Biochemist: The target is the flagellar protein FliT from Eubacteriales, or possibly one domain of it: MVSCDGILELLKEAASKRIEQILLAEWREKKDFYQREGQRRDELLGRLNDVEKQLFEEYMETILEGNNEKELAIYQNGFLDGIYAAKTIQNMKKN

The starting binder is an antibody Fv: VH: QVQLVQSGAEVKKPGASVKVSCKAFGYTFTNYFMHWVRQAPGQGLEWVGWIHPYYGVSRYAQKFQGRVTMTRDTSISTAYMELSRLRSDDTAVYYCARDSRYYSGYWDSWGQGTMVTVSS VL: DIQMTQSPSSVSASVGDRVTIACQASQYDDYSYNWYQQRPGKAPQLLIYAASHLKSGVPSRFSGSGSGTDFTLTINSLQPEDFATYYCQQFDPEPITFGGGTKLEIK

Where does it sit?

Structural biologist: On a helical surface. Heavy- and light-chain residues take the prefixes H: and L:, target residues take none, and numbering is sequential along each chain. CDR-H1 lies by Glu61 and Leu64, CDR-H2 by Glu20 and Asn68, and CDR-H3 by Leu24 and Trp27. The light chain meets basic Arg28 and Lys31, as well as Gln39 and Asp42. Every structure and binding effect we discuss is computed, not measured.

Biochemist: The first mutant has serine in place of L:Asp92, in CDR-L3. What happens?

Structural biologist: A large predicted loss. The aspartate forms salt bridges with Arg28 and Lys31, which neutral serine cannot do, and the model no longer places the antibody reliably.

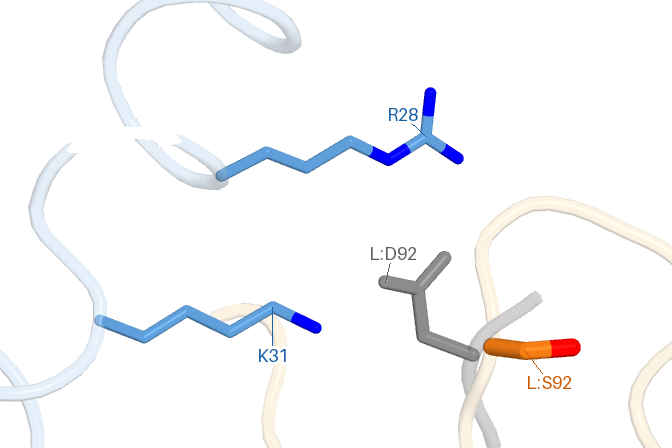
Serine (orange) in place of L:Asp92 (gray), overlaid on the earlier pose, with target Arg28 and Lys31 in blue. Each close-up shows one of several predicted models, with close polar atoms joined by dashes; some don't hold up in repeat predictions, and the text doesn't count them.

Biochemist: And glycine in place of L:Asp30, in CDR-L1?

Structural biologist: Computed binding goes down sharply. This aspartate also pairs with Lys31. With no trustworthy pose to inspect, the cause could be the missing charge, a more flexible loop, or both.

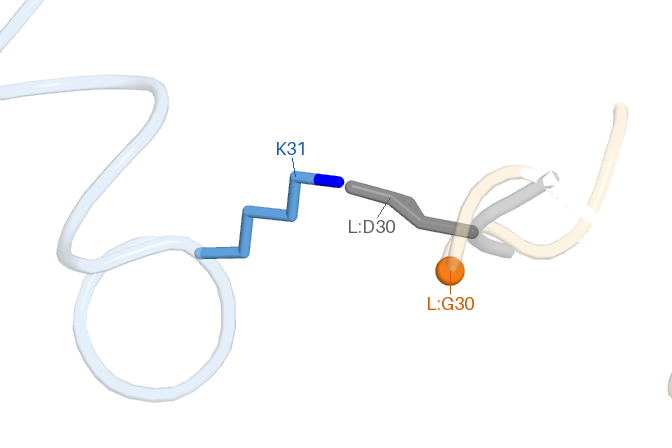
Glycine in place of L:Asp30, with target Lys31.

Biochemist: What about valine in place of H:Tyr103, in CDR-H3?

Structural biologist: It is far less likely to bind, by the model. Tyrosine rests against Leu24 and Trp27 and hydrogen-bonds to Arg28. Valine has neither the reach nor the hydroxyl, which may explain why no convincing complex emerges.

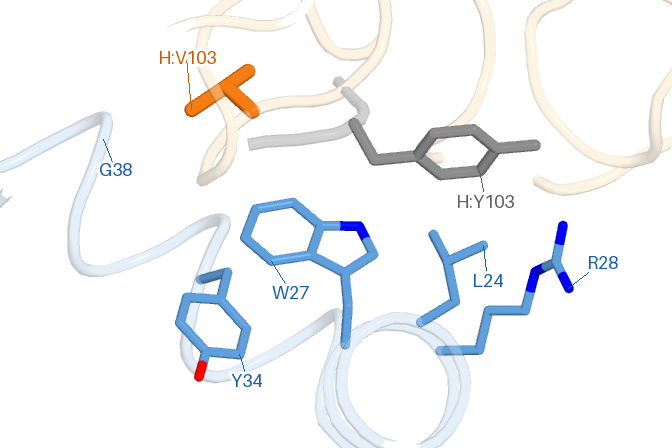
Valine in place of H:Tyr103, overlaid on the earlier pose, with target Leu24, Trp27 and Arg28.

Biochemist: Suppose we combine aspartate in place of H:Asn31, isoleucine in place of H:Tyr55, lysine in place of H:Val57 and asparagine in place of H:Tyr103?

Structural biologist: The predicted loss is large, and the docking uncertain. Originally, H:Asn31 in CDR-H1 hydrogen-bonds to Asn68 and the target backbone. In CDR-H2, H:Tyr55 touches Ser16 and Ile19 and bonds to Glu71, while H:Val57 lies against Ser16, Lys17 and Glu20. With all three heavy-chain loops altered, no single edit takes the blame.

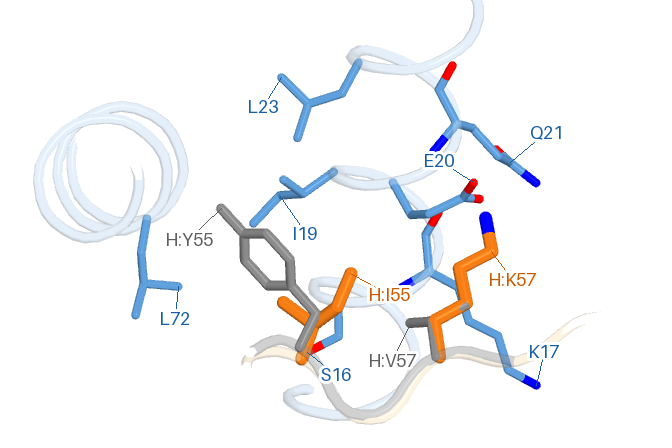
Isoleucine in place of H:Tyr55 and lysine in place of H:Val57, overlaid on the earlier pose, with target Ser16, Lys17, Ile19 and Glu20.

Biochemist: How does alanine in place of L:Asp92 fare?

Structural biologist: Computed binding falls steeply, again without a dependable pose. Neither serine nor alanine substitutes for aspartate, suggesting that Arg28 and Lys31 need its negative charge.

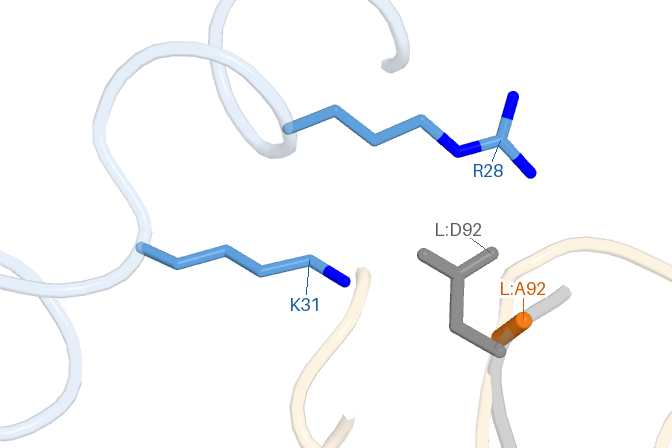
Alanine in place of L:Asp92, overlaid on the earlier pose, with target Arg28 and Lys31.

Biochemist: And arginine in place of H:Thr30, threonine in place of H:Tyr54, asparagine in place of H:Arg101 and arginine in place of H:Tyr103?

Structural biologist: A heavy predicted loss. At the start, H:Thr30 grazes Asn68, H:Tyr54 leans on Asn68 and Leu72, and H:Arg101 forms a salt bridge with Asp42. The mutant's contacts cannot be assigned, though arginine at H:103 might be repelled by Arg28.

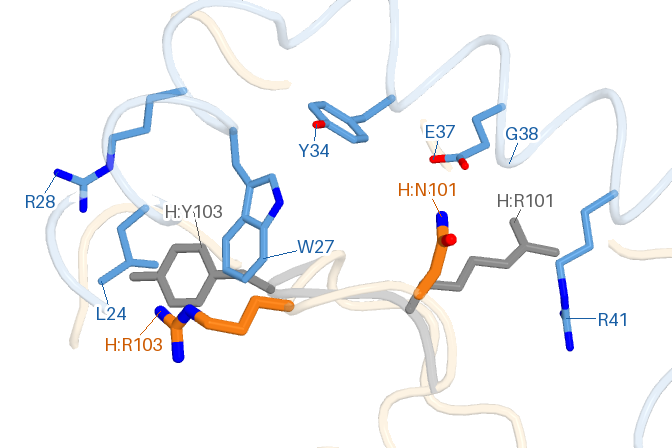
Asparagine in place of H:Arg101 and arginine in place of H:Tyr103, with target Trp27, Arg28, Gly38 and Arg41.

Biochemist: What does leucine in place of H:Tyr102, in CDR-H3, do?

Structural biologist: Computed binding is about unchanged. Tyrosine contacts Leu23, Leu24 and Trp27 and bonds to the Leu24 backbone, whereas leucine only brushes Trp27. New light-chain packing against Arg28, Lys31 and Asp32 may compensate. The starting antibody remains the best design so far.

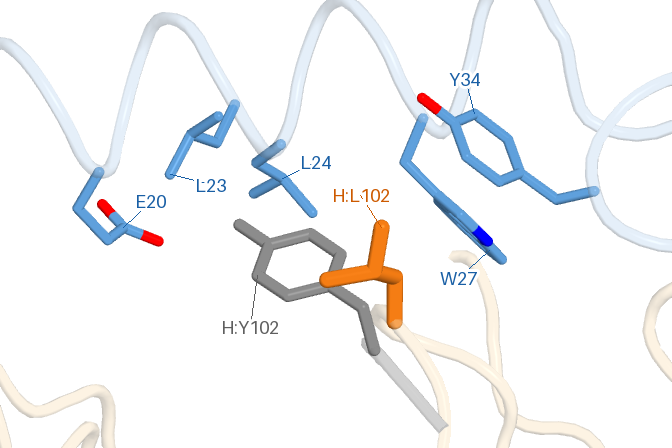
Leucine in place of H:Tyr102, with target Leu23, Leu24 and Trp27.

Biochemist: And asparagine in place of H:His52, in CDR-H2?

Structural biologist: That is more likely to bind, by the model. Histidine has no stable target contact, but asparagine hydrogen-bonds to Glu20, its amide apparently better positioned to donate to the carboxylate. Elsewhere, H:Asn31 gains a bond to Glu61 and H:Tyr54 leaves Leu72. This becomes the best design so far, the base for further edits.

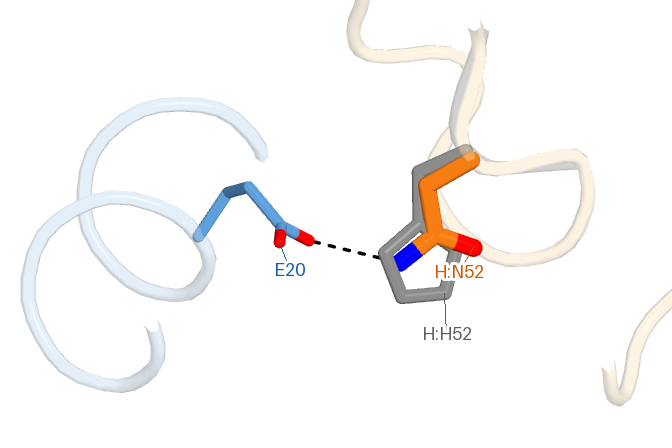
Asparagine in place of H:His52, with target Glu20.

Biochemist: What comes of aspartate in place of H:Tyr27, methionine in place of H:Phe33, phenylalanine in place of L:Tyr49 and valine in place of L:His53?

Structural biologist: Computed binding goes down. In CDR-H1, aspartate brings a like charge near Glu61, and methionine keeps little of phenylalanine's contact with Glu20. Framework position L:49 and CDR-L2 position L:53 still touch the target but lose their hydrogen bonds to Asp42 and Gln39, respectively. Any of these could contribute, despite a new bond from the L:Ser56 backbone to Asp42.

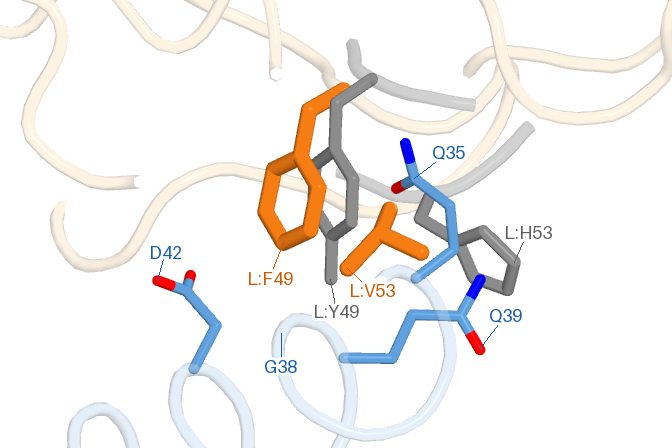
Phenylalanine in place of L:Tyr49 and valine in place of L:His53, with target Gln39 and Asp42.

Biochemist: How about arginine in place of L:His53?

Structural biologist: There is no real predicted change, so histidine stays. Arginine preserves the packing and hydrogen bond with Gln39 and also reaches Gln35. Either polar side chain seems to serve.

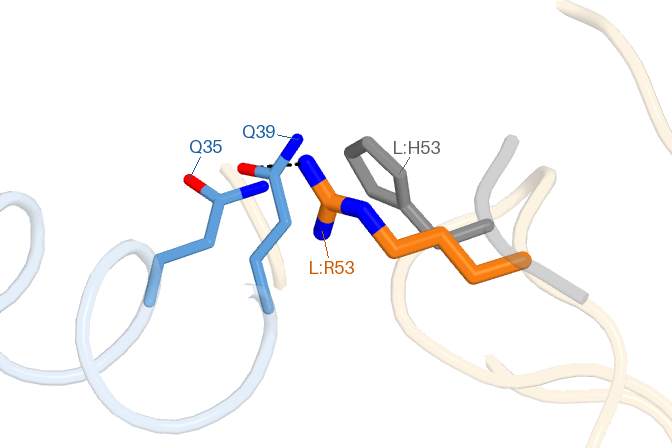
Arginine in place of L:His53, with target Gln35 and Gln39.

Biochemist: Take asparagine in place of H:Tyr32, glutamate in place of H:Val57, serine in place of H:Arg101 and aspartate in place of L:Phe91. What then?

Structural biologist: The mutant is much less likely to bind, by the model, and has no clear placement. The edits remove rings that meet Glu61 and Leu64 (H:Tyr32) and Trp27 (L:Phe91), along with the arginine paired with Asp42. They also put an acid where valine touches Glu20. Their separate costs are unknown.

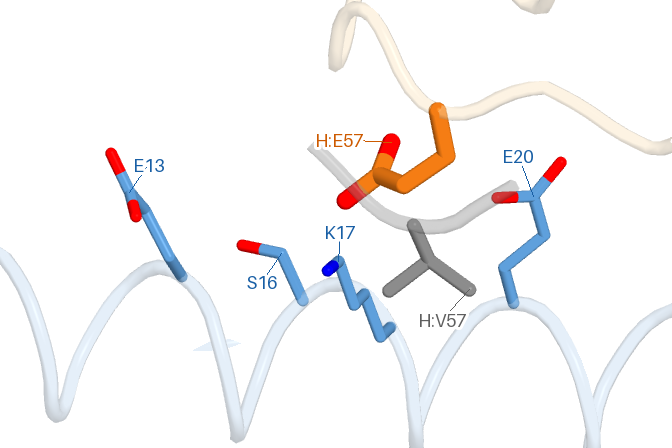
Glutamate in place of H:Val57, with target Glu13, Ser16, Lys17 and Glu20.

Biochemist: And phenylalanine in place of H:Asn31?

Structural biologist: A large predicted loss. The ring lies against Glu61, Leu64 and Glu65 but cannot make asparagine's hydrogen bonds to Glu61, and neighboring H:Tyr32 loses its hold on that glutamate too. Bulk appears to be a poor substitute for this polar network.

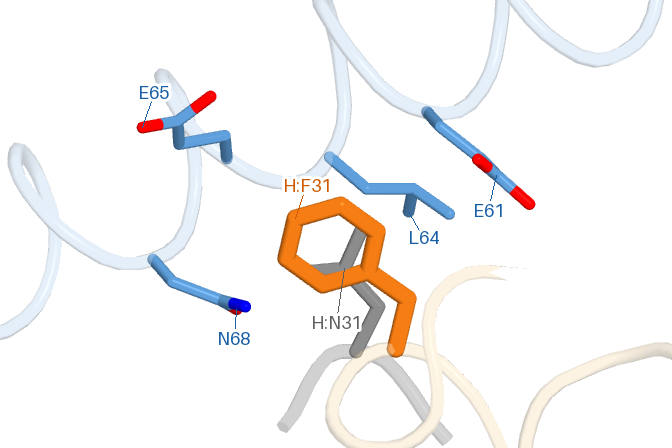
Phenylalanine in place of H:Asn31, with target Glu61, Leu64 and Glu65.

Biochemist: What about threonine in place of H:Tyr27?

Structural biologist: Computed binding goes up. Tyrosine scarcely meets Glu61, while threonine hydrogen-bonds to it, although H:Asn31 gives up a bond there. A short, neutral donor probably suits this acid better than a ring or the earlier aspartate. The edit joins H:Asn52 in the best design so far.

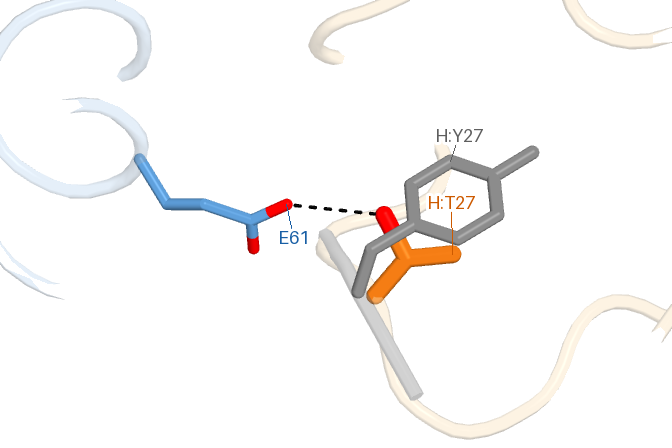
Threonine in place of H:Tyr27, with target Glu61.

Biochemist: How does asparagine in place of H:Tyr54, in CDR-H2, compare?

Structural biologist: It brings a predicted loss. Both side chains touch Asn68, and the mutant even adds contacts elsewhere, so the contacts do not explain the result.

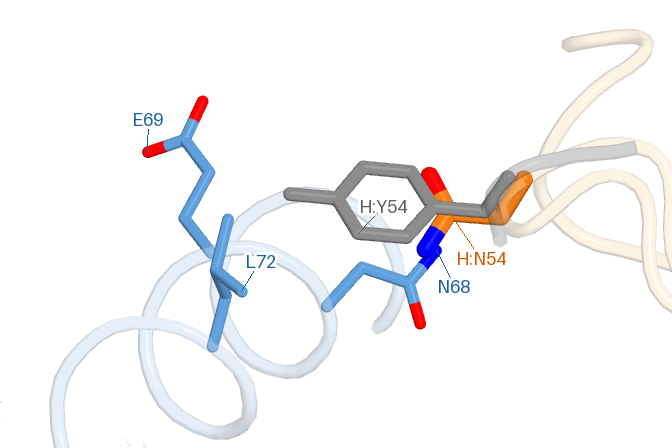
Asparagine in place of H:Tyr54, with target Asn68, Glu69 and Leu72.

Biochemist: And arginine in place of H:Tyr54?

Structural biologist: Computed binding goes far down. Arginine also touches Asn68, but H:Asn31 loses its bond to the Glu65 backbone. Together, these two mutants suggest that the aromatic ring fits in a way the polar replacements cannot.

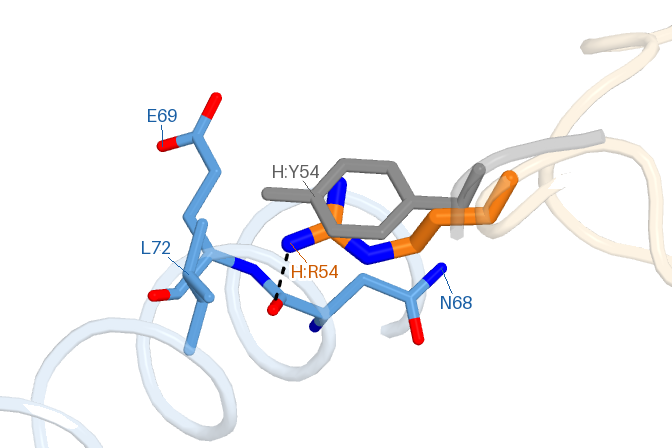
Arginine in place of H:Tyr54, with target Asn68, Glu69 and Leu72.

Biochemist: What happens with isoleucine in place of H:Thr28, tyrosine in place of H:Phe33, asparagine in place of H:Gly105 and glutamine in place of H:Tyr106?

Structural biologist: A predicted gain, and all four are kept. Isoleucine retains the backbone bond to Glu61 and trades threonine's side-chain bond for packing against Glu61 and Glu65. H:Tyr33 adds a hydrogen bond to Glu20. At two CDR-H3 positions previously without steady contacts, H:Asn105 touches and bonds to Trp27, and H:Gln106 skims Gly38 and Asp42. Meanwhile, H:Arg101 switches its salt bridge from Asp42 to Glu20, away from like-charged Arg41. The credit belongs to the set.

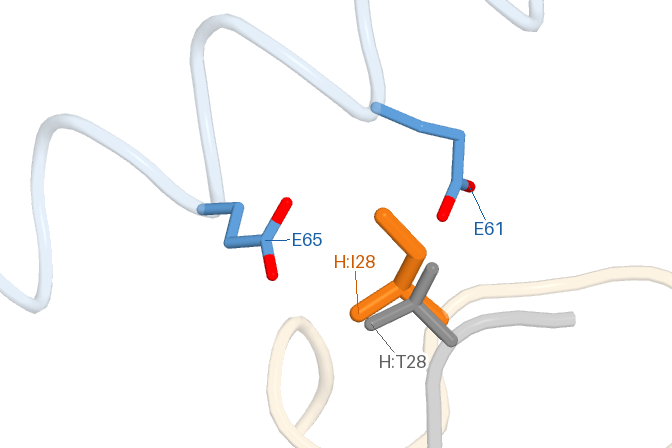
Isoleucine in place of H:Thr28, with target Glu61 and Glu65.

Biochemist: Which design is best overall?

Structural biologist: That one, carrying H:Thr27, H:Ile28, H:Tyr33, H:Asn52, H:Asn105 and H:Gln106. By the model, it has a confident interface and is far more likely to bind than the start.

Its sequence is: VH: QVQLVQSGAEVKKPGASVKVSCKAFGTIFTNYYMHWVRQAPGQGLEWVGWINPYYGVSRYAQKFQGRVTMTRDTSISTAYMELSRLRSDDTAVYYCARDSRYYSNQWDSWGQGTMVTVSS VL: DIQMTQSPSSVSASVGDRVTIACQASQYDDYSYNWYQQRPGKAPQLLIYAASHLKSGVPSRFSGSGSGTDFTLTINSLQPEDFATYYCQQFDPEPITFGGGTKLEIK

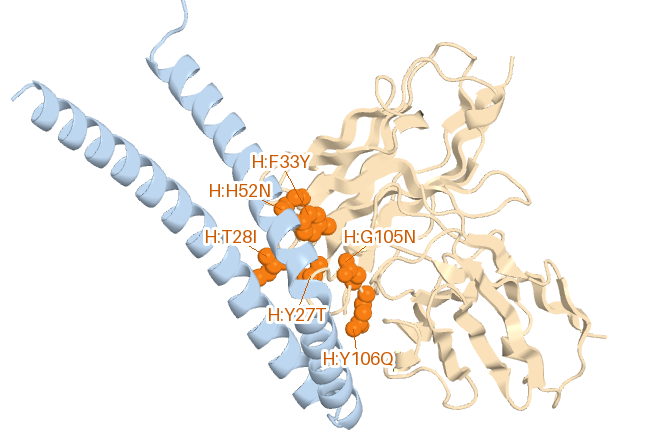
The final complex, with the target pale blue, the binder pale orange and side chains that differ from the start as orange spheres.

Biochemist: So what does this target want from a binder?

Structural biologist: The predictions favor acids at L:30 and L:92, for the basic patch of Arg28 and Lys31. They favor neutral hydrogen-bond donors around the glutamates: H:Thr27, H:Asn31 and H:Tyr32 for Glu61, and H:Asn52 and H:Tyr33 for Glu20, though no mutant isolates those two tyrosines.

They also favor keeping H:Tyr54, against Asn68 and Leu72, and H:Tyr103, which in the final model has shifted to Glu37, Gly38, Arg41, Met60 and Leu64. There is some freedom at H:102, which accepts leucine, and L:53, which accepts arginine. They argue against neutralizing those light-chain acids, putting a bulky hydrophobe at H:31 and shrinking H:103, and more tentatively against placing acids beside Glu20 or Glu61.